The target is a helix-turn-helix transcriptional regulator from Actinomycetes.

Target sequence: MSTTVEPLTVTARRWAHGWELIISEDDATQVRSLAHARQQVRDYLDTIDPDTDHSEVEIRLIPEEGADQIEQARRARQEAEAAEAQAAQAIREVVADLRHRRGYSITDTAALLGLSRGRISQLEQARSRAA

Starting nanobody, numbered sequentially along the chain: QVQLVESGGGLVQAGGSLRLSCAASGSNFSIIVMGWYRQAPGKQRELVAVINNKGKTNYADSVEGRSTISSDNAKNTVYLQLSSLKPEDTAVYYCNAKVRDYDSGGEKERYWGQGTQVTVSS

Predicted structure:
């Protein structure tokens, strides 16, 4: 039994006084500001399809113009976050090795890694909490 | 099958009012939601207002405060009162109904009316 739920894609098209929110060929609504778009779409769905709970539906807003640029920026952000997580893990592992297995001082460990002594202490604290 | 018939459109001066009606007819169906959408030339069809069989309503921002949707469930009829009309309200107004069609095994089906022209002059 599948429990995977796909996001509902809603196309946002600019017009003179706000945004048209296109859900499907037969379903569209509108808002003045995209800040209210997800709420408006949920309210619309709750009205036209009252037997379904829409409170947890993930709504993906795609503008008619600029979607590729937004997606590129989003993807670059995700890649940077993943790289930061990888680097943080690698540094924690090196600190653990130098400090605890090899017995190097905080001062020497900081010097080897180009980090402050306070940063070494933080990394040791995070490792201890995760372990 | 279900047939939707709109009425009440026409020409009105800016600042005026109109009341649109839409009656659903046919056999062996029940209404889930009825309402109104509109389409101006060169634009996509957009929501005006809908009302479901539990009385919940939803309005487009552009008409909120200037429109009231109501229903007469005994007649399977929905009404849209538009007031303070503006030239940008000029469009073809389409009735839409989502129904449970018991001749099709109780499946949910959507029907559109033929549209009624509303023209707002300045």
């Amino acid at each position: 039994m599948s429990t995977t739920v796909e996001p509902l894609t809603v196309t946002a098209r600019r017009w003179a006084h706000g945004w048209e929110l296109i859900i499907s060929e037969d379903d569209a609504t509108q808002v003045r500001s995209l800040a209210h778009a997800r709420q408006q779409v949920r309210d619309y769905l709750d009205t036209i399809d009252p037997d379904t709970d829409h409170s947890e539906v993930e709504i993906r807003l795609i503008p008619e113009e600029g979607a590729d640029q937004i997606e590129q920026a989003r993807r670059a952000r995700q890649e940077a976050e993943a790289a930061e997580a990888q680097a943080a893990q690698a540094i924690r592992e090196v600190v653990a090795d130098l400090r605890h297995r090899r017995g190097y001082s905080i001062t020497d460990t900081a010097a080897l890694l180009g980090l402050s002594r306070g940063r070494i202490s933080q990394l040791e604290q995070a490792r201890s909490r995760a372990a | 099958q279900v047939q939707l018939v709109e009425s009440g459109g026409g020409l009105v001066q800016a600042g005026g009012s109109l009341r649109l009606s839409c009656a659903a007819s046919g056999s062996n169906f029940s209404i889930i939601v009825m309402g109104w959408y509109r389409q101006a030339p060169g634009k996509q069809r957009e929501l005006v207002a809908v009302i479901n069989n539990k009385g919940k309503t939803n309005y487009a921002d552009s008409v909120e405060g200037r429109s009231t949707i109501s229903s007469d469930n005994a007649k399977n009829t929905v009404y849209l009162q538009l007031s303070s009309l503006k030239p940008e309200d000029t469009a073809v107004y389409y009735c839409n109904a989502k129904v449970r069609d018991y001749d099709s095994g109780g499946e949910k089906e959507r029907y559109w009316g033929q549209g009624t022209q509303v023209t707002v002059s300045s």

All structures and shifts in binding described here are computed predictions, unconfirmed by measurement.

## Variant 1: positions 33 and 58

With Val33Phe and Asn58Pro, the binder is predicted to bind worse than the starting design, which serves as the baseline. In that design, Val33 of CDR1 rests against target Ile48, and Asn58 of CDR2 against Tyr44 and Thr47 of the same target helix. The variant has no reliably modelled pose. Phenylalanine may crowd the helix, or proline may distort the binder's backbone.

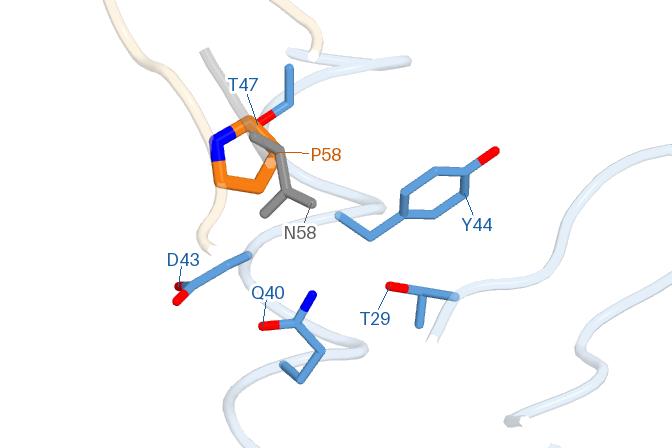
Asn58Pro near target Thr29, Gln40, Tyr44 and Thr47, with the old side chain gray, the new one orange and target residues blue. Here and below, any dashes link polar atoms that lie close in one sampled model; a bond that most other predictions lack is treated as absent in the text.

## Variant 2: positions 50, 58 and 100

Once Val50Glu, Asn58Gln and Arg100Leu are made, binding is expected to decrease relative to the baseline. Binder Val50, in CDR2, originally lies against target Thr47, while Arg100 of CDR3 only grazes target Asp51. No dependable placement emerges. Burying a carboxylate beside a helix bearing Asp43 and Asp46 is plausibly costly, although the other changes may contribute.

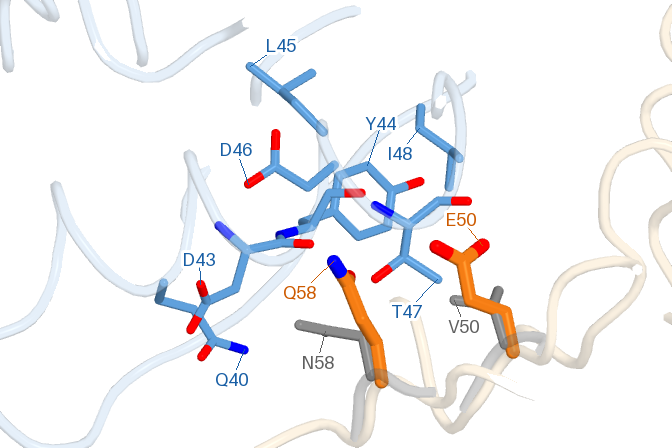
Asn58Gln and Val50Glu, laid onto the earlier design's pose, near target Asp43, Tyr44, Thr47 and Ile48.

## Variant 3: positions 52 and 59

Asn52Tyr and Tyr59Trp, both in CDR2, bring predicted binding down from the baseline. Binder Asn52 normally sits against target Thr47 and hydrogen-bonds to its backbone, and the backbone of binder Tyr59 bonds to target Gln40. The variant's position is uncertain. A tyrosine ring may be unable to reproduce the short polar contact of asparagine.

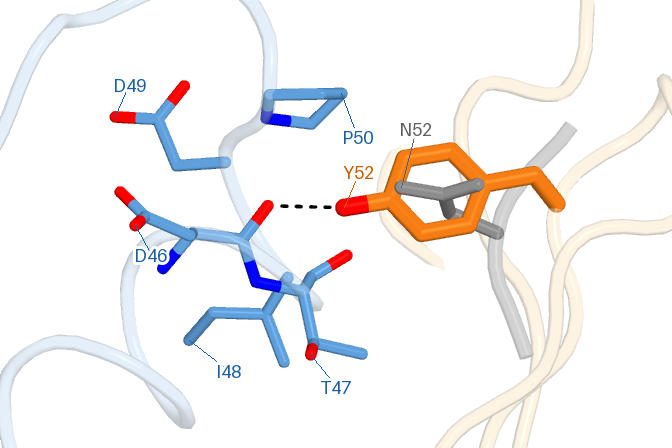
Asn52Tyr beside target Asp46, Thr47, Ile48 and Pro50.

## Variant 4: positions 50, 58 and 110

With Val50Met, Asn58Tyr and Arg110His in place, predicted binding rises sharply. Where binder Val50 touches only target Thr47, the longer, flexible methionine also reaches Tyr44 and Ile48. Binder Tyr58 keeps asparagine's contacts with target Tyr44 and Thr47, extends over Thr29, Gln40 and Asp43, and hydrogen-bonds to Thr29 and Gln40. It thus spans the target's helix and a neighbouring strand.

In CDR3, His110 simply leans on target Asp26, giving up arginine's hydrogen bond to that residue's backbone and its salt bridge with Asp27. Some framework hydrogen bonds also change. Fuller coverage of the helix probably outweighs the losses, though the changes are not tested separately. This variant becomes the baseline.

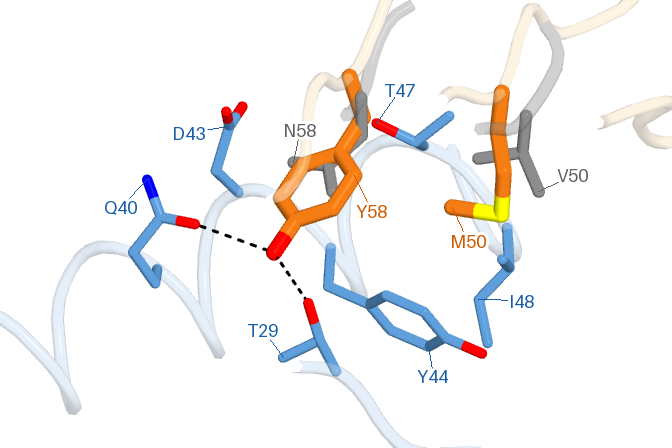
Asn58Tyr and Val50Met with target Thr29, Gln40, Asp43, Tyr44, Thr47 and Ile48.

## Variant 5: position 32

With Ile32Arg, modelled binding comes out stronger than for the baseline. The CDR1 isoleucine hardly reaches target Ile48, whereas arginine hydrogen-bonds to its backbone. A long, positive hydrogen-bond donor plausibly suits the end of a helix, where carbonyl groups are often exposed. Binder Lys98 also settles against Ile48, while binder Lys56 loses a hydrogen bond to target Thr47. The change is carried forward.

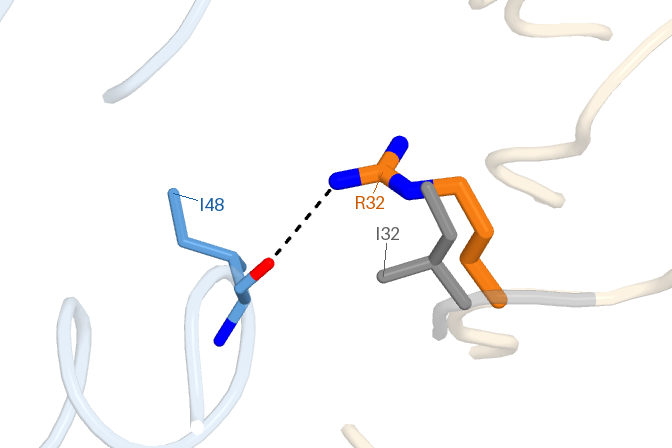
Ile32Arg beside target Ile48.

## Variant 6: positions 33 and 58

The variant carrying Val33Phe and Tyr58Leu is predicted to engage the target far less strongly than the baseline does. It yields no trustworthy complex. Leucine is greasy but has neither the broad ring nor the hydroxyl with which binder Tyr58 meets target Thr29 and Gln40. Phe33 may again be too bulky beside target Ile48, so the cause remains ambiguous.

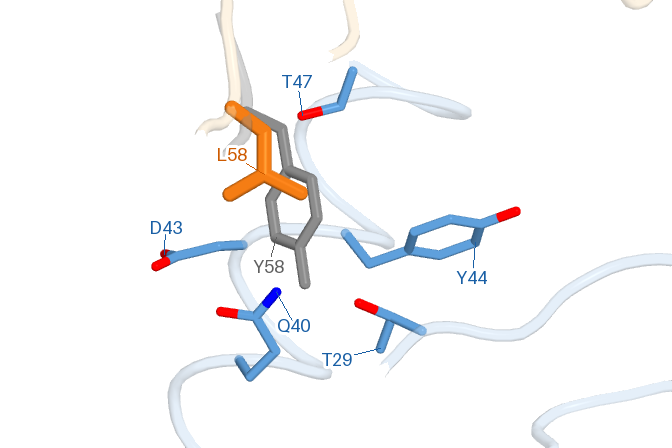
Tyr58Leu near target Thr29, Gln40, Asp43, Tyr44 and Thr47.

## Variant 7: positions 52, 58 and 110

As for Asn52Asp, Tyr58Thr and His110Met, the binder ends up with much poorer predicted binding. Its orientation is unresolved. Aspartate lacks the amide donor that binder Asn52 presumably offers to the backbone of target Thr47, and threonine is probably too short to span helix and strand as Tyr58 does. What replacing His110 beside target Asp26 contributes is unknown.

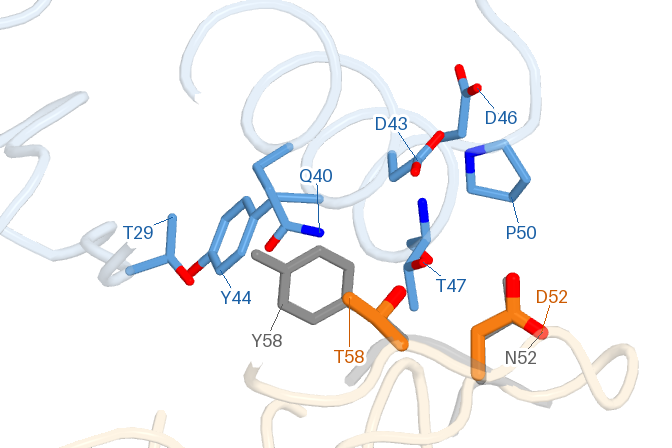
Tyr58Thr and Asn52Asp, laid onto the earlier design's pose, near target Thr29, Gln40, Tyr44 and Thr47.

## Variant 8: positions 52 and 58

Once Asn52Arg and Tyr58Phe are introduced, binding is expected to drop far below the baseline. No convincing arrangement is found. Phenylalanine preserves the ring at binder position 58 but cannot form side-chain hydrogen bonds to target Thr29 and Gln40. Arginine can donate hydrogen bonds, yet may be too long for asparagine's place against target Thr47.

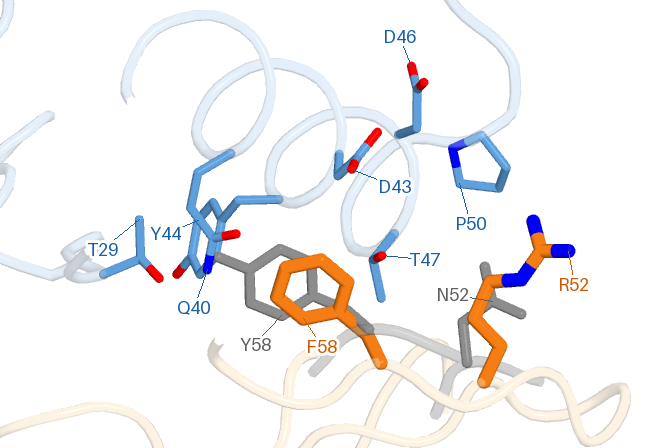
Tyr58Phe and Asn52Arg near target Thr29, Gln40, Tyr44, Asp46 and Thr47.

## Variant 9: positions 33, 50 and 56

Val33Phe, Met50Val and Lys56Gly send predicted binding steeply down. The variant cannot be placed with confidence. All three positions face the target helix: Val33 at Ile48, Met50 across Tyr44, Thr47 and Ile48, and Lys56 along Asp46 and Thr47. Shortening Met50 and removing the lysine side chain would strip away contact surface, which the larger residue at 33 apparently does not restore.

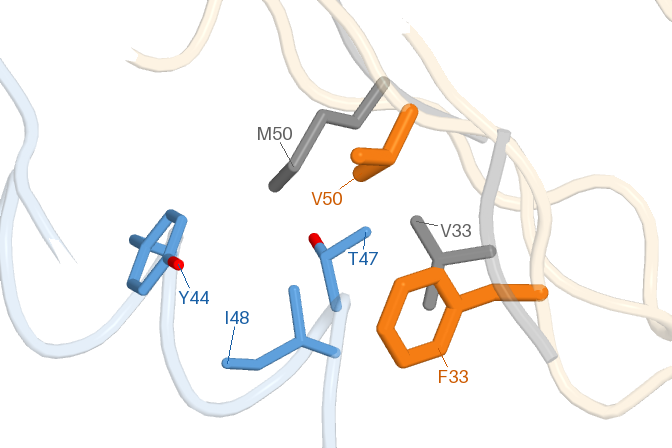
Met50Val and Val33Phe near target Tyr44, Thr47 and Ile48.

## Variant 10: position 58

With Tyr58Ser in place, computed binding falls a long way. No well-defined pose remains, and this time a single change is responsible. Serine keeps a hydroxyl but holds it close to the binder's backbone. The likely lesson is that tyrosine's ring both covers the target helix and carries the hydroxyl out to target Thr29 and Gln40.

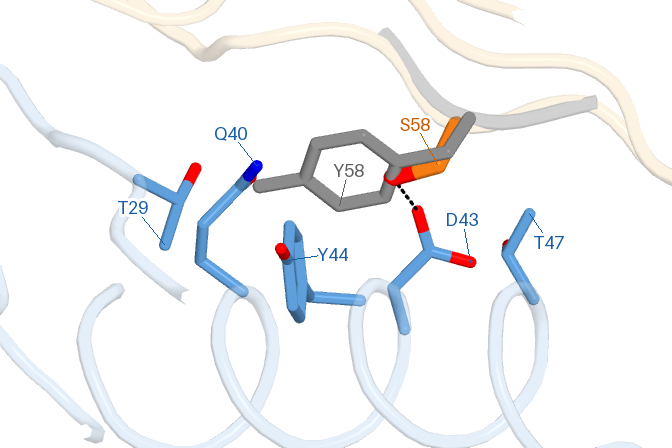
Tyr58Ser near target Thr29, Gln40, Asp43, Tyr44 and Thr47.

## Variant 11: position 99

With Val99Ile, predicted binding comes out about equal to the baseline. Neither side chain at this CDR3 position makes lasting contact with the target. Nearby, binder Lys98 gains a salt bridge with target Asp27, and binder Glu109 and His110 add contacts with target Asp26, while binder Arg32 loses its bond to target Ile48. These shifts may offset one another. The change is not kept.

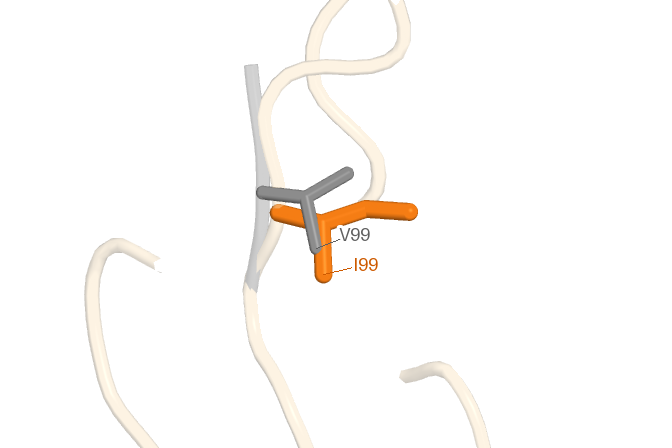
Val99Ile, with no target residue close enough to be drawn.

## Variant 12: positions 54 and 98

The variant with Lys54Arg and Lys98Arg is predicted to engage the target more strongly than the baseline does. In CDR2, Arg54 repeats what lysine does, resting on target Pro50 and forming a salt bridge with Asp51. In CDR3, Lys98 merely lies against target Ile48; Arg98 keeps that contact and adds a salt bridge with Asp27 and hydrogen bonds to Tyr44 and the Asp26 backbone.

Arginine's flat guanidinium group can serve several partners at once, making position 98 the likelier, though unproven, source of the gain. Binder Lys56 regains its hydrogen bond to target Thr47, while binder Arg32 loses its bond to target Ile48. Both changes enter the baseline.

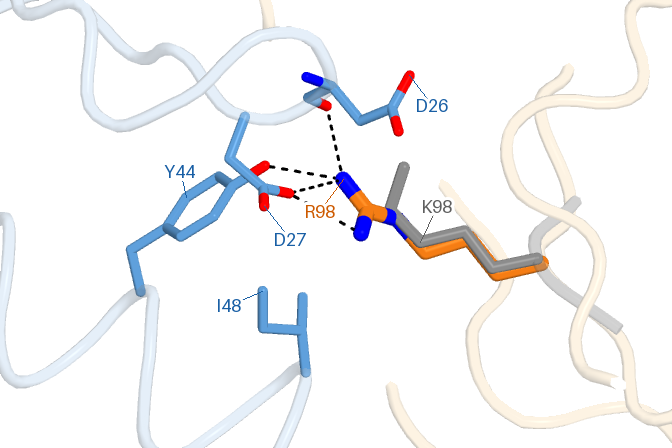
Lys98Arg among target Asp26, Asp27, Tyr44 and Ile48.

## Variant 13: positions 33, 52 and 54

As for Val33Ala, Asn52Asp and Arg54Gly, the binder is predicted to bind much worse. There is no reliable pose to inspect. Alanine offers target Ile48 less surface, aspartate probably forfeits the bond to the Thr47 backbone, and glycine cannot pair with Asp51. CDR2 also becomes more negative opposite an acidic stretch of the target, which may compound the loss.

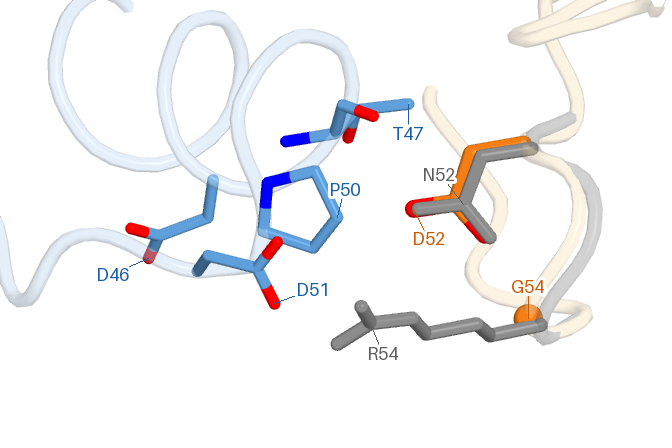
Asn52Asp and Arg54Gly, laid onto the earlier design's pose, near target Asp46, Thr47, Pro50 and Asp51.

## Variant 14: positions 50, 58 and 98

Once Met50Val, Tyr58Phe and Arg98Lys are combined, binding is expected to decrease greatly. Here the modelled complex shows what goes missing. Binder Val50 touches target Tyr44 and Thr47 but falls short of Ile48. Phe58 still covers the helix but loses the hydrogen bond to target Gln40 and all contact with Thr29. Lys98 retains target Asp26, Asp27 and Ile48 but no longer bonds to Tyr44. Each change is conservative, yet each removes a specific contact, and the losses probably accumulate.

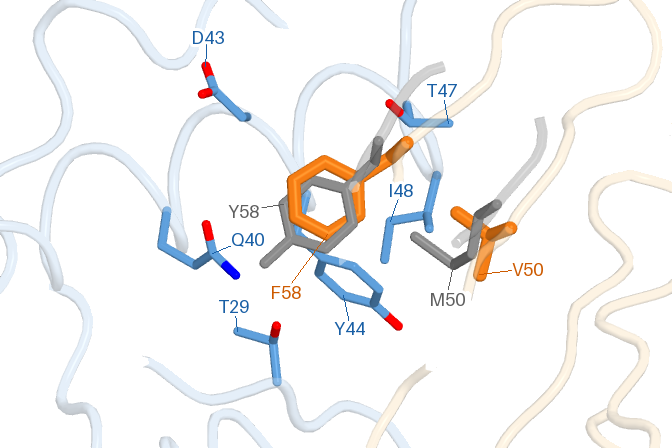
Tyr58Phe and Met50Val with target Thr29, Gln40, Tyr44, Thr47 and Ile48.

## Variant 15: positions 50, 54 and 58

Met50Gln, Arg54Lys and Tyr58Glu put predicted binding far below the baseline. The binder has no clear placement. Glutamine brings a polar amide to methionine's largely nonpolar site, and glutamate replaces the ring with a negative charge near target Asp43. These look more disruptive than Lys54, which pairs with target Asp51 in earlier designs.

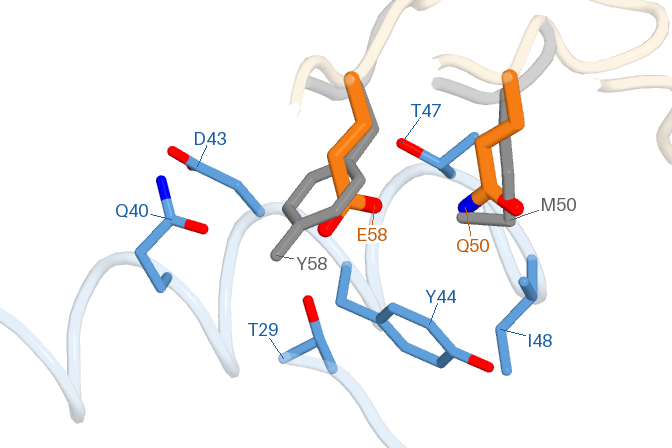
Tyr58Glu and Met50Gln, laid onto the earlier design's pose, near target Gln40, Asp43, Tyr44 and Ile48.

## Variant 16: positions 54, 59 and 98

With Arg54Lys, Tyr59Phe and Arg98Leu in place, predicted binding falls markedly. Binder Lys54 preserves the contacts with target Pro50 and Asp51, and Phe59 makes a backbone hydrogen bond to target Gln40, which Tyr59 only brushes. Leu98, however, scarcely meets target Ile48 and loses arginine's links to Asp26, Asp27 and Tyr44. Removing that polar network is the most plausible explanation.

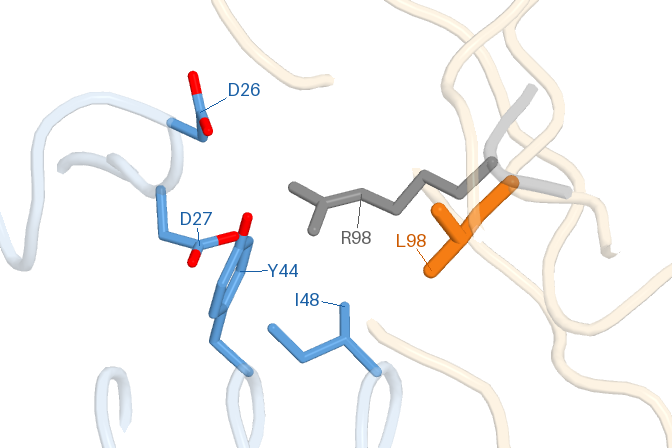
Arg98Leu near target Asp26, Asp27, Tyr44 and Ile48.

## What the target favors

The best design is variant 12, carrying Ile32Arg, Val50Met, Lys54Arg, Asn58Tyr, Lys98Arg and Arg110His. Its interface is confidently modelled, and its predicted binding is far better than the starting design's.

Final sequence: QVQLVESGGGLVQAGGSLRLSCAASGSNFSIRVMGWYRQAPGKQRELVAMINNRGKTYYADSVEGRSTISSDNAKNTVYLQLSSLKPEDTAVYYCNARVRDYDSGGEKEHYWGQGTQVTVSS

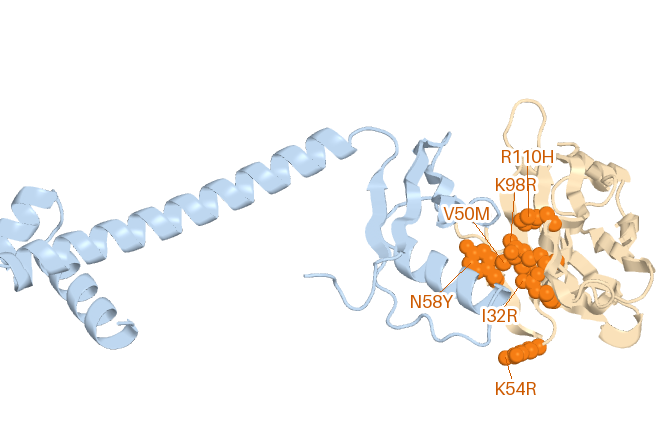
The whole final complex, with the target pale blue, the binder pale orange and the side chains that differ from the start as orange spheres.

The predictions favor broad coverage of the target helix from Gln40 to Ile48. Binder position 58 has the clearest preference: tyrosine, with a ring for the helix and a hydroxyl for target Thr29 and Gln40. Beside it, the long, nonpolar Met50 fits target Tyr44, Thr47 and Ile48. Compact Val33 and Asn52 and the extended Lys56 are worth retaining, though their replacements are tested only in combination. Binder framework residues 46, 47, 61 and 62 complete the interface around target Gln30.

At the acidic edges, the predictions favor positive side chains: arginine at binder position 98, linking target Asp26, Asp27 and Tyr44, and arginine or lysine at 54, facing target Asp51. Arginine at binder position 32 also helps when introduced, although its hydrogen bond does not persist. They argue against new acidic residues facing the helix, bulky replacements at 33 or 52, shortening Met50, and giving up either the ring or the hydroxyl of Tyr58.